# A minibinder against a PemK/MazF family toxin

The target is a type II toxin-antitoxin system PemK/MazF family toxin.

Target sequence: MAEKSPKISPYVPNQQDIIYIDFNPSVGHEIRKRRPALVLSNQGYSRMTHLVVVAPITHAMNNSLRESGFLIRVNNDKIDGFVNPLQFFTYDFQSHHAEFVSVLDTPSFVRAKQTITDILN

Starting binder sequence: MRRYDLEVRLVRLRGRDGRYVPLFVVIARDEDGNIVAYLGNPADDISRRELEAAAREALDEARARQ

Computed backbone of the complex, before any changes:
């Protein structure tokens, strides 16, 4: 059953959400960097595990990745960039300060999810 | 205490331009075989060892919440 208003804290990421979240730069290195991301995991998973699986949304891409057809344009008022479904990370959403921004359009989400399904199958 | 098995895969995806992109993918499963966590990155952006370490960090964070 989907959770209904009023809002309760804390936010629990739901699939298809666009969020800000603090990304680890690399193992054992510098400070985290806050970037937009697409939520790939469903809300039930996040409630049970306190984890979220995300793909980053970015502007900086090498030309070969842009030509590959994997990148998905984010087309809304709040976030401009590209979902990269070839990169995905699992983070604790509270300690990485996940913050809801918007919901990705469904056709774009279906494309991202299909790529992830192809990678994992 | 839960046990997790890490599986590392090298996956090759063919893009629209006909070129292949090699990815390392790490999948963590619990004792029942359910996927608990997964991470992926193009193989030229990260070493296998670094991606495995990132997966263990994610699992450590999950265990701290239990």
């Amino acid at each position: 059953m989907a959770e209904k208003s009023p809002k309760i804290s804390p936010y629990v990421p739901n699939q298809q959400d666009i969020i800000y979240i603090d990304f680890n730069p690399s193992v054992g290195h510098e400070i985290r960097k806050r970037r937009p991301a697409l939520v790939l995991s469903n809300q039930g998973y996040s409630r049970m595990t306190h984890l979220v699986v995300v793909a980053p949304i970015t502007h900086a891409m090498n030309n070969s990745l842009r030509e590959s057809g994997f990148l998905i344009r984010v087309n809304n008022d709040k976030i401009d960039g590209f979902v990269n479904p070839l990169q995905f990370f699992t983070y604790d959403f509270q300690s990485h300060h996940a913050e809801f921004v918007s919901v990705l359009d469904t056709p774009s989400f279906v494309r991202a999810k299909q790529t992830i399904t192809d990678i994992l199958n | 205490m839960r046990r997790y098995d890490l599986e590392v895969r090298l996956v090759r995806l063919r893009g629209r331009d006909g070129r292949y992109v090699p990815l390392f993918v790490v999948i963590a499963r619990d004792e029942d075989g359910n996927i608990v966590a997964y991470l992926g990155n193009p193989a030229d952006d990260i070493s296998r060892r670094e991606l495995e370490a990132a997966a263990r960090e994610a699992l450590d964070e999950a265990r701290a919440r239990q």

Nothing here comes from a binding experiment; every structure and outcome is a prediction.

## The binder's strands and the loop at Arg16

The first mutant is Val25Tyr/Glu57Gln. Val25, on the binder's second strand, rests against target Phe88, while Glu57, on its helix, only grazes target Asn24. Given these mutations, the binder will likely bind far worse than the starting design, which is the running best for now. No reliable pose emerges. A tyrosine ring may be too large for the space beside Phe88, but its effect cannot be separated from the loss of charge at position 57.

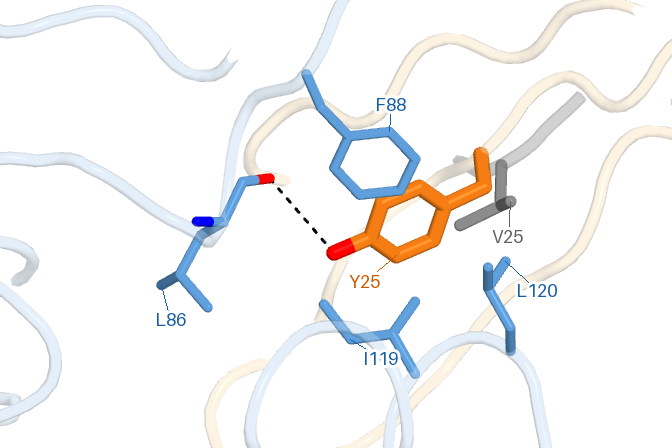
Val25Tyr near target Leu86, Phe88, Ile119 and Leu120, with the old side chain in gray, the new one in orange and target residues in blue. The close-ups each come from a single predicted structure, whose polar contacts are dashed; the description keeps to bonds found in a majority of the models.

Arg16Lys changes a loop residue that lies against target Gly69 and makes a backbone-to-backbone hydrogen bond with Ser68. Predicted affinity after this mutation stands far below that of the running best. The binder finds no dependable placement. Lysine keeps both the charge and the backbone groups, so the contacts offer little explanation, though arginine's flat guanidinium group may sit better against Gly69.

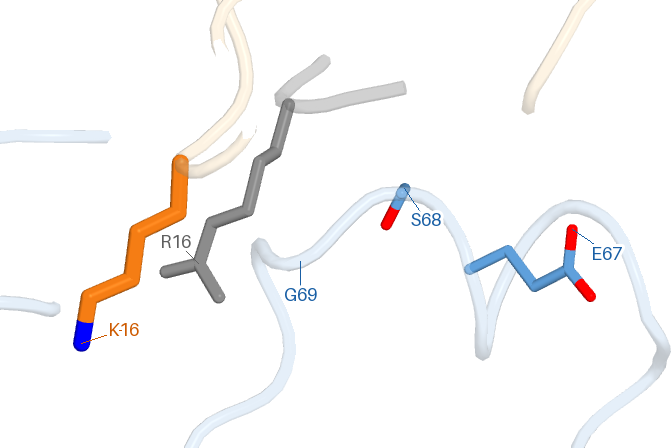
Arg16Lys beside target Glu67, Ser68 and Gly69.

Val25Trp/Gly40Asn alters two neighbors of target Phe88: Val25 leans on it, and Gly40, on the third strand, hydrogen bonds with its backbone. When it comes to this pair, predicted binding gets much worse. The complex is too uncertain to read contacts from. Both mutations add bulk, so crowding is plausible, although either could be responsible.

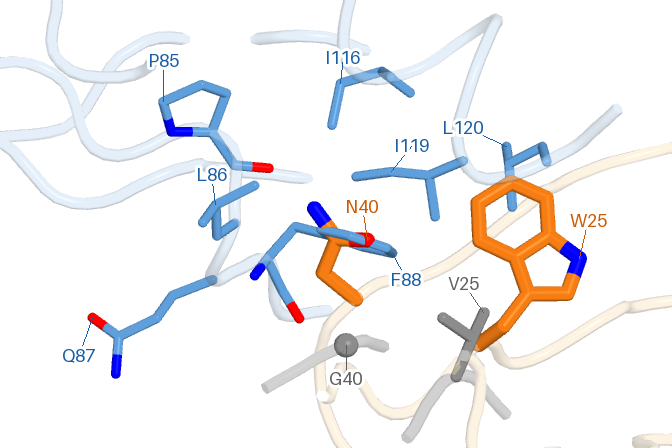
Val25Trp/Gly40Asn laid onto the earlier pose, near target Leu86, Gln87, Phe88 and Ile119.

Tyr38Ile replaces a third-strand residue that nestles among target Val53, Phe88 and Leu120 and hydrogen bonds to Thr90 through the backbone. The predicted consequence for complex formation is a large loss. No convincing pose is found. Isoleucine is smaller but still hydrophobic, and the old contacts do not explain why it fares so poorly in this sequence.

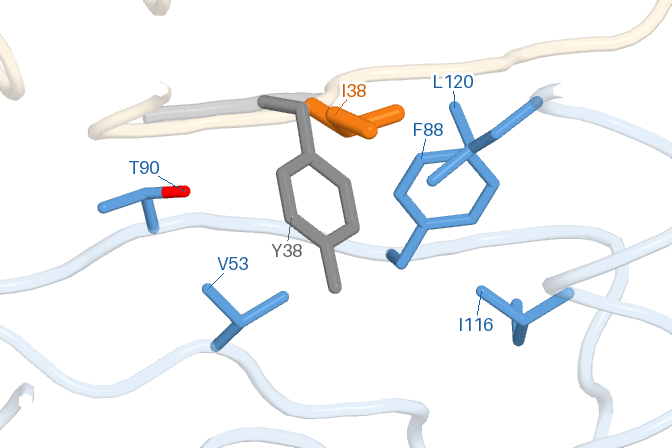
Tyr38Ile laid onto the earlier pose, among target Val53, Phe88, Thr90 and Leu120.

Pro42Ser sits at the end of the third strand, where the proline touches target Leu86. With this mutation, the binder will likely bind far worse. Its position on the target becomes uncertain. Proline offers a nonpolar ring and restricts the backbone, and serine presumably gives up both advantages.

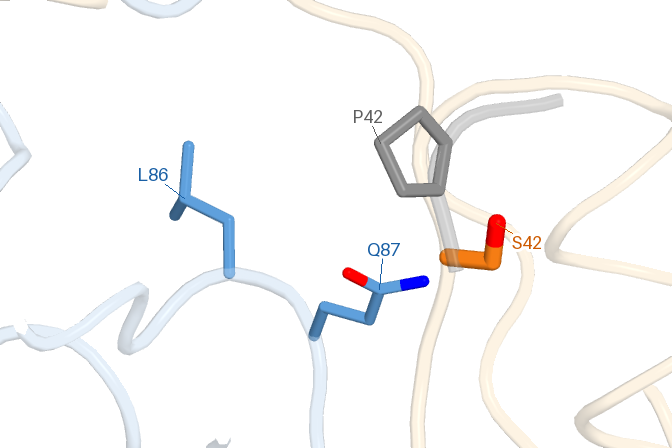
Pro42Ser next to target Leu86 and Gln87.

Leu23Met/Val25Ile changes the second strand, where Leu23 meets target Leu86 and Ile119, and Val25 meets Phe88. Computed affinity stands far below that of the running best. There is no trustworthy pose to inspect. Both replacements are hydrophobic, which suggests that shape matters on this patch, though neither is tested alone.

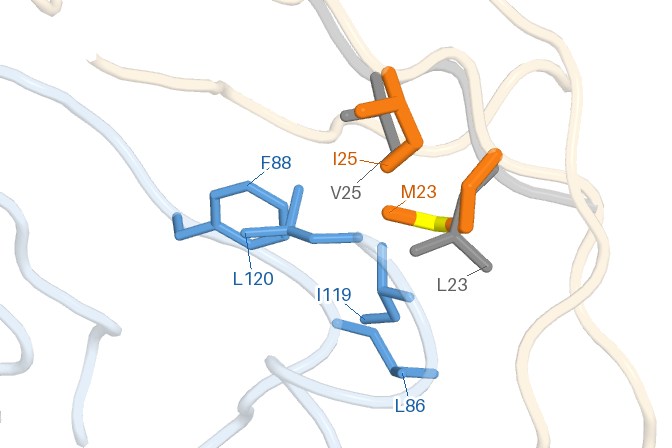
Leu23Met/Val25Ile laid onto the earlier pose, facing target Leu86, Phe88, Ile119 and Leu120.

## Loop position 17 and the middle of the third strand

Asp17Asn/Leu39Ala pairs a loop mutation with a strand mutation. Asp17 lies against target Glu67, and Leu39 against target Phe89. For this mutant, predicted binding gets better, and it becomes the running best. Asn17 keeps the Glu67 contact, while Ala39 only brushes Phe88 and Phe89. Removing a negative charge beside a glutamate could relieve repulsion, and a smaller residue at 39 could let the strand settle. The credit cannot be divided between them.

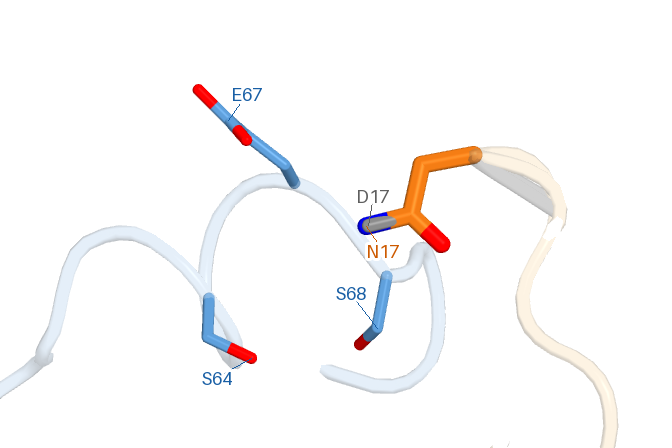
Asp17Asn near target Ser64, Glu67 and Ser68.

Tyr38Ile now comes up in the binder carrying Asn17 and Ala39. Here Tyr38 touches target Val53, Phe88, Ile116 and Leu120, with a backbone hydrogen bond to Thr90. The modelled effect on complex formation is a gain, and the mutation is carried forward.

Ile38 loses Ile116 but keeps the other hydrophobic partners and adds backbone-to-backbone bonding with Thr90. Binder Val21 also gains a contact with target Phe70. Isoleucine favors strand geometry, which may help the two backbones pair. Since the same mutation loses heavily in the starting sequence, its value appears to depend on the changes at 17, 39 or both.

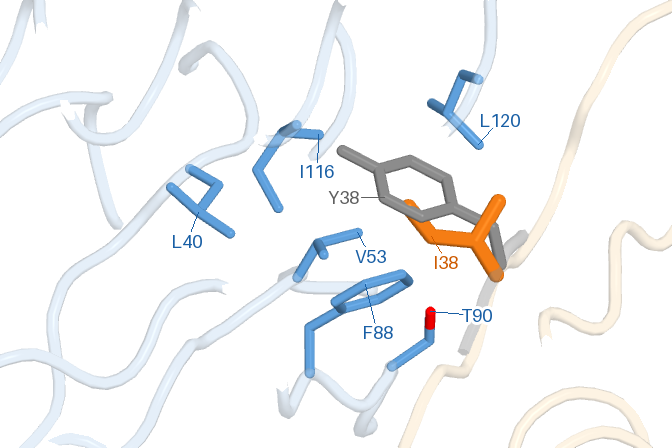
Tyr38Ile among target Val53, Phe88, Thr90, Ile116 and Leu120.

Asn17Ser shortens the loop residue that rests on target Glu67. Given this mutation, the binder will likely bind about as well as before, so Asn17 stays. Ser17 only skims Glu67 and Ser68, and binder Val21 loses its contact with target Phe70. Neither close contact seems essential, and a neutral polar residue may be all this position needs.

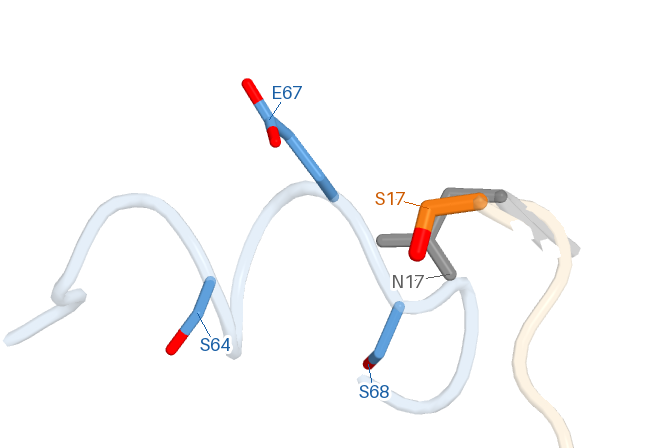
Asn17Ser near target Ser64, Glu67 and Ser68.

Ile38Ser puts a small polar residue where isoleucine contacts target Val53, Phe88 and Leu120 and pairs with the Thr90 backbone. Expected affinity falls far below that of the running best. The pose shifts, and Ser38 touches Phe88 and pairs with its backbone instead.

Binder Asn17, Leu23 and Val25 lose their respective contacts with target Glu67, Ile119 and Phe88. New contacts, from binder Leu13 to target Asp118 and from Pro42 to target Leu65, do not compensate. A sizeable hydrophobic side chain at 38 probably holds the strand in register.

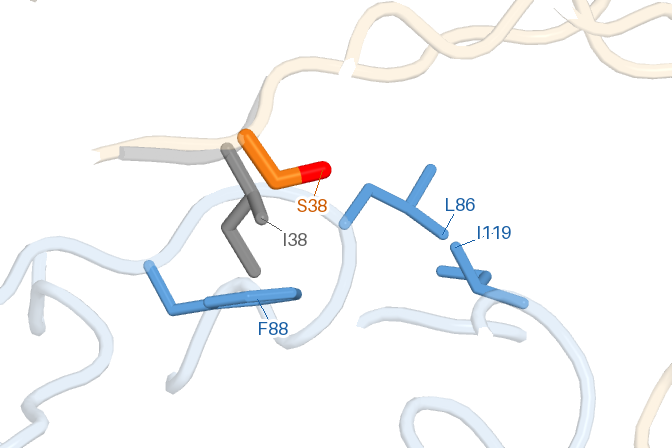
Ile38Ser with the old binder laid onto the new pose, near target Leu86, Phe88 and Ile119.

Ala37Ser adds a hydroxyl to the neighboring residue, which sits against target Thr90. Here predicted binding stays about where it was, and the running best keeps Ala37. Serine makes the same contact with no new hydrogen bond to the target, so the site seems to accept either small residue.

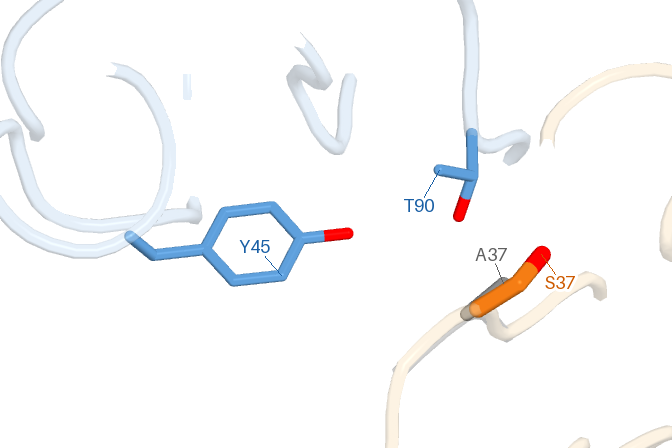
Ala37Ser beside target Tyr45 and Thr90.

## The helix and the end of the third strand

Glu50Tyr/Glu61Ala removes two charges from the helix. Glu50 touches target Val27, while Glu61 forms a salt bridge with target Arg32 and a hydrogen bond with His96. The predicted result for complex formation is a large loss. The binder has no well-defined pose. Alanine cannot make Glu61's polar interactions, which is a plausible cause, but the bulky tyrosine may also contribute.

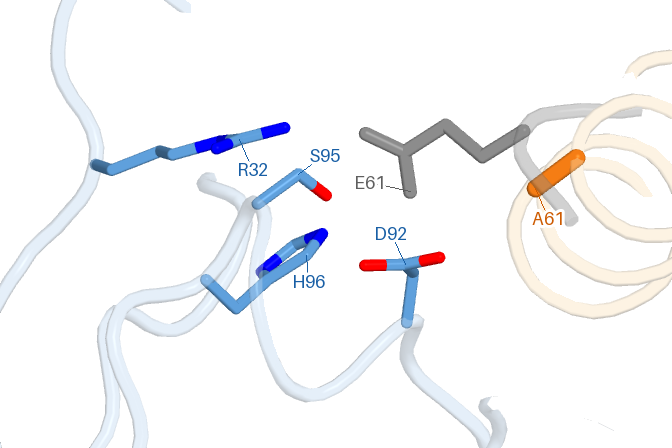
Glu61Ala laid onto the earlier pose, near target Arg32, Asp92, Ser95 and His96.

Asn41Arg replaces a third-strand residue that hydrogen bonds to target Gln87. If the binder is given this mutation, it will likely bind far worse. No credible arrangement of the complex appears. A long, charged side chain may be hard to accommodate where the two proteins' strands run close together.

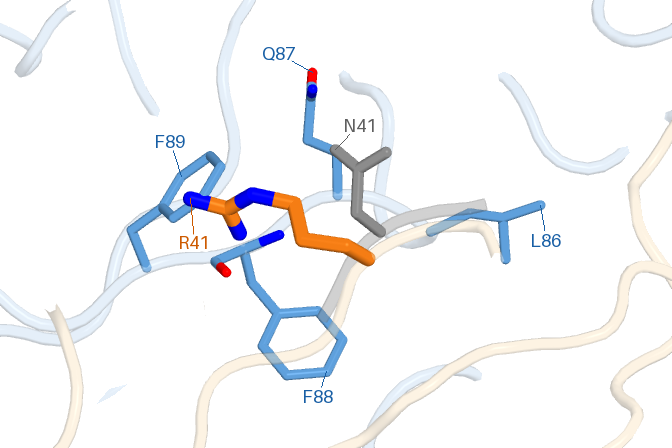
Asn41Arg laid onto the earlier pose, near target Leu86, Gln87, Phe88 and Phe89.

Asn41Ala trims the same partner of target Gln87 to a methyl group. Predicted affinity stands above that of the running best, and this mutant takes its place. Ala41 makes only glancing contact with Leu86 and Gln87, and binder Val21 loses target Phe70, so the contacts do not explain the gain. Taken with the arginine result, it suggests that a small side chain matters more here than a hydrogen bond, which may barely repay the cost of shedding water.

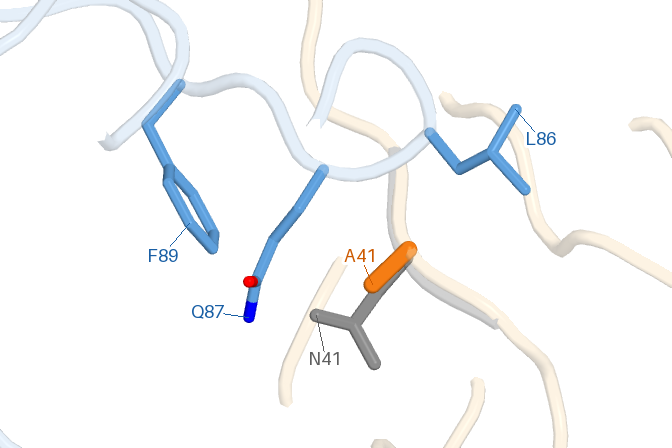
Asn41Ala beside target Leu86, Gln87 and Phe89.

Glu57Ile changes a helix residue that, in the running best, hydrogen bonds to target Asn24. With isoleucine here, modelled binding gets worse, and Glu57 is retained. Ile57 hardly reaches Asn24, although binder Ala39 gains a contact with target Phe89. A hydrophobic, branched residue may be a poor match for a helix position in polar surroundings near target Arg32.

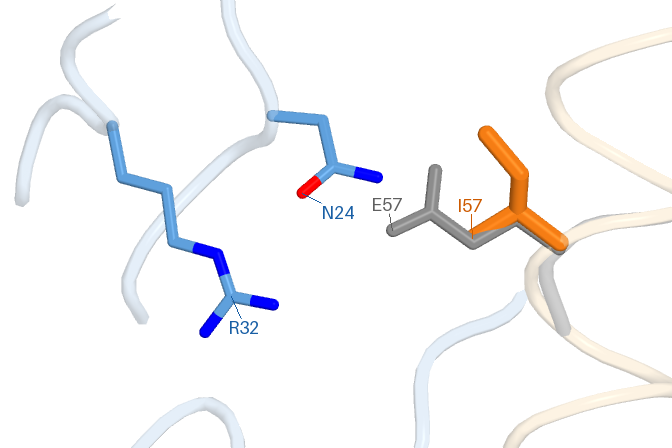
Glu57Ile near target Asn24 and Arg32.

## The rim of the interface and its hydrophobic center

Arg14Ile/Glu57Asp combines a change on the first strand, where Arg14 just grazes target Phe70, with a shortening of the glutamate that bonds to target Asn24. The computed consequence for complex formation is no real difference, and neither mutation is kept. Ile14 remains marginal to Phe70, and Asp57 has no lasting target contact. Unless the mutations offset each other, the Asn24 hydrogen bond is dispensable. Aspartate may succeed where isoleucine does not because it stays polar and negative.

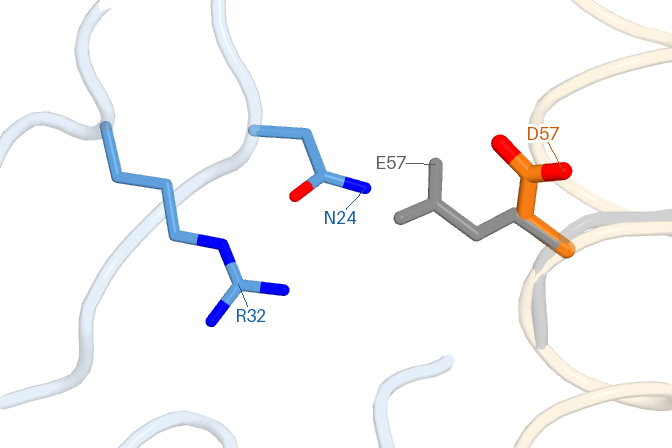
Glu57Asp near target Asn24 and Arg32.

Asn17Asp/Ile38Val restores the negative charge beside target Glu67 and shortens the side chain that contacts target Val53, Phe88 and Leu120 while its backbone pairs with Thr90. Given both mutations, the binder will likely bind far worse. It adopts a different pose, with Asp17 making no steady contact and Val38 touching Phe88 and pairing with its backbone. The resemblance to Ser38 suggests that valine is too small to hold the register, but repulsion at position 17 could share the blame.

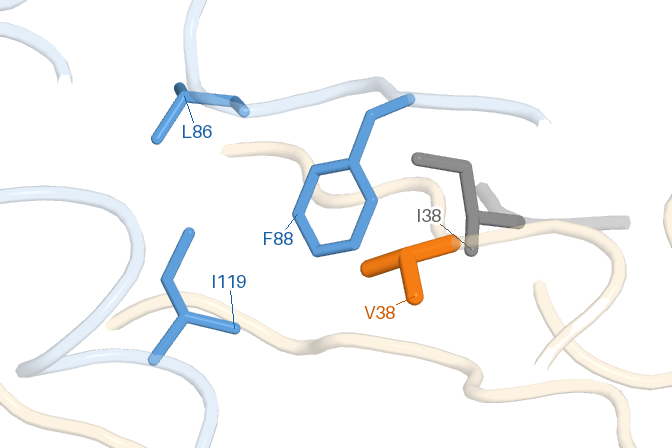
Ile38Val with the old binder laid onto the new pose, near target Leu86, Phe88 and Ile119.

Arg14Phe/Ile38Met places an aromatic ring where arginine skims target Phe70, and an unbranched side chain where isoleucine meets target Val53, Phe88 and Leu120. Predicted affinity stands about level with that of the running best, which is unchanged. Phe14 still scarcely touches Phe70, while Met38 keeps the hydrophobic contacts and the Thr90 backbone bonds. Sufficient hydrophobic bulk therefore seems more important at 38 than branching.

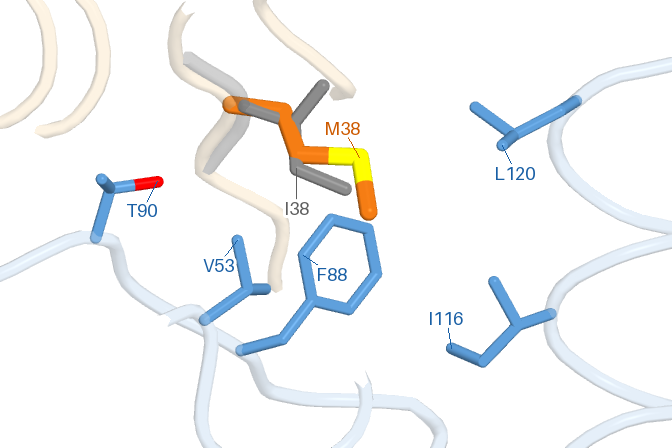
Ile38Met among target Val53, Phe88, Thr90, Ile116 and Leu120.

## The whole interface

The best design overall carries Asp17Asn/Tyr38Ile/Leu39Ala/Asn41Ala. It is predicted to bind far better than the starting design, and its interface is modelled with confidence.

Final binder sequence: MRRYDLEVRLVRLRGRNGRYVPLFVVIARDEDGNIVAIAGAPADDISRRELEAAAREALDEARARQ

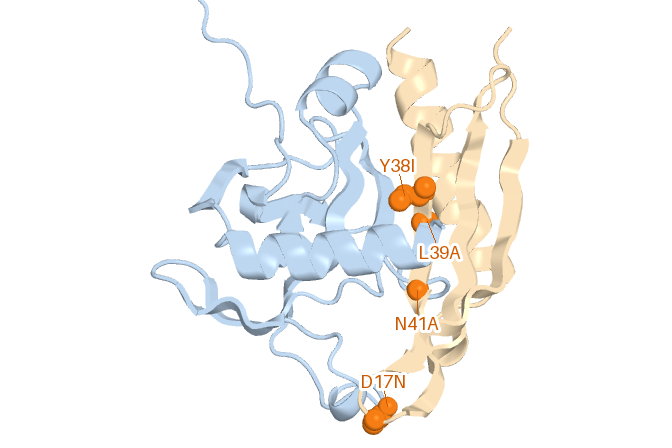
The whole final complex, with the target in pale blue, the binder in pale orange and the side chains that differ from the start as orange spheres.

The predictions favor a binder that pairs a strand with the target's own, through Ile38 to target Thr90 and Gly40 to target Phe88. Position 38 does best with a medium-sized hydrophobic residue against target Val53, Phe88 and Leu120. Isoleucine serves once Asn17 and Ala39 are present, and methionine appears comparable, whereas mutants carrying serine or valine slip out of place. The neighbors are best kept small: alanine or serine at 37, glycine at 40, and alanine at 39 and 41.

Around this strand, binder Leu13, Val21, Leu23, Val25, Ile27 and Pro42 cover the hydrophobic surface formed by target Phe70, Leu86, Phe88, Ile119 and Leu120. Every mutant that alters 23, 25 or 42 is predicted to lose heavily, although only Pro42 is changed alone. In the loop, the predictions favor arginine at 16 and a neutral polar residue at 17 facing target Glu67, while nearby position 14 seems tolerant.

The helix supplies the charged contacts, with Glu61 bridging to target Arg32 and Arg65, which is never varied, to target Asp92. An acidic residue appears to suit position 57. The predictions argue against added bulk around target Gln87 and Phe88, against stripping charge from the helix face, and against judging a mutation apart from the sequence that surrounds it.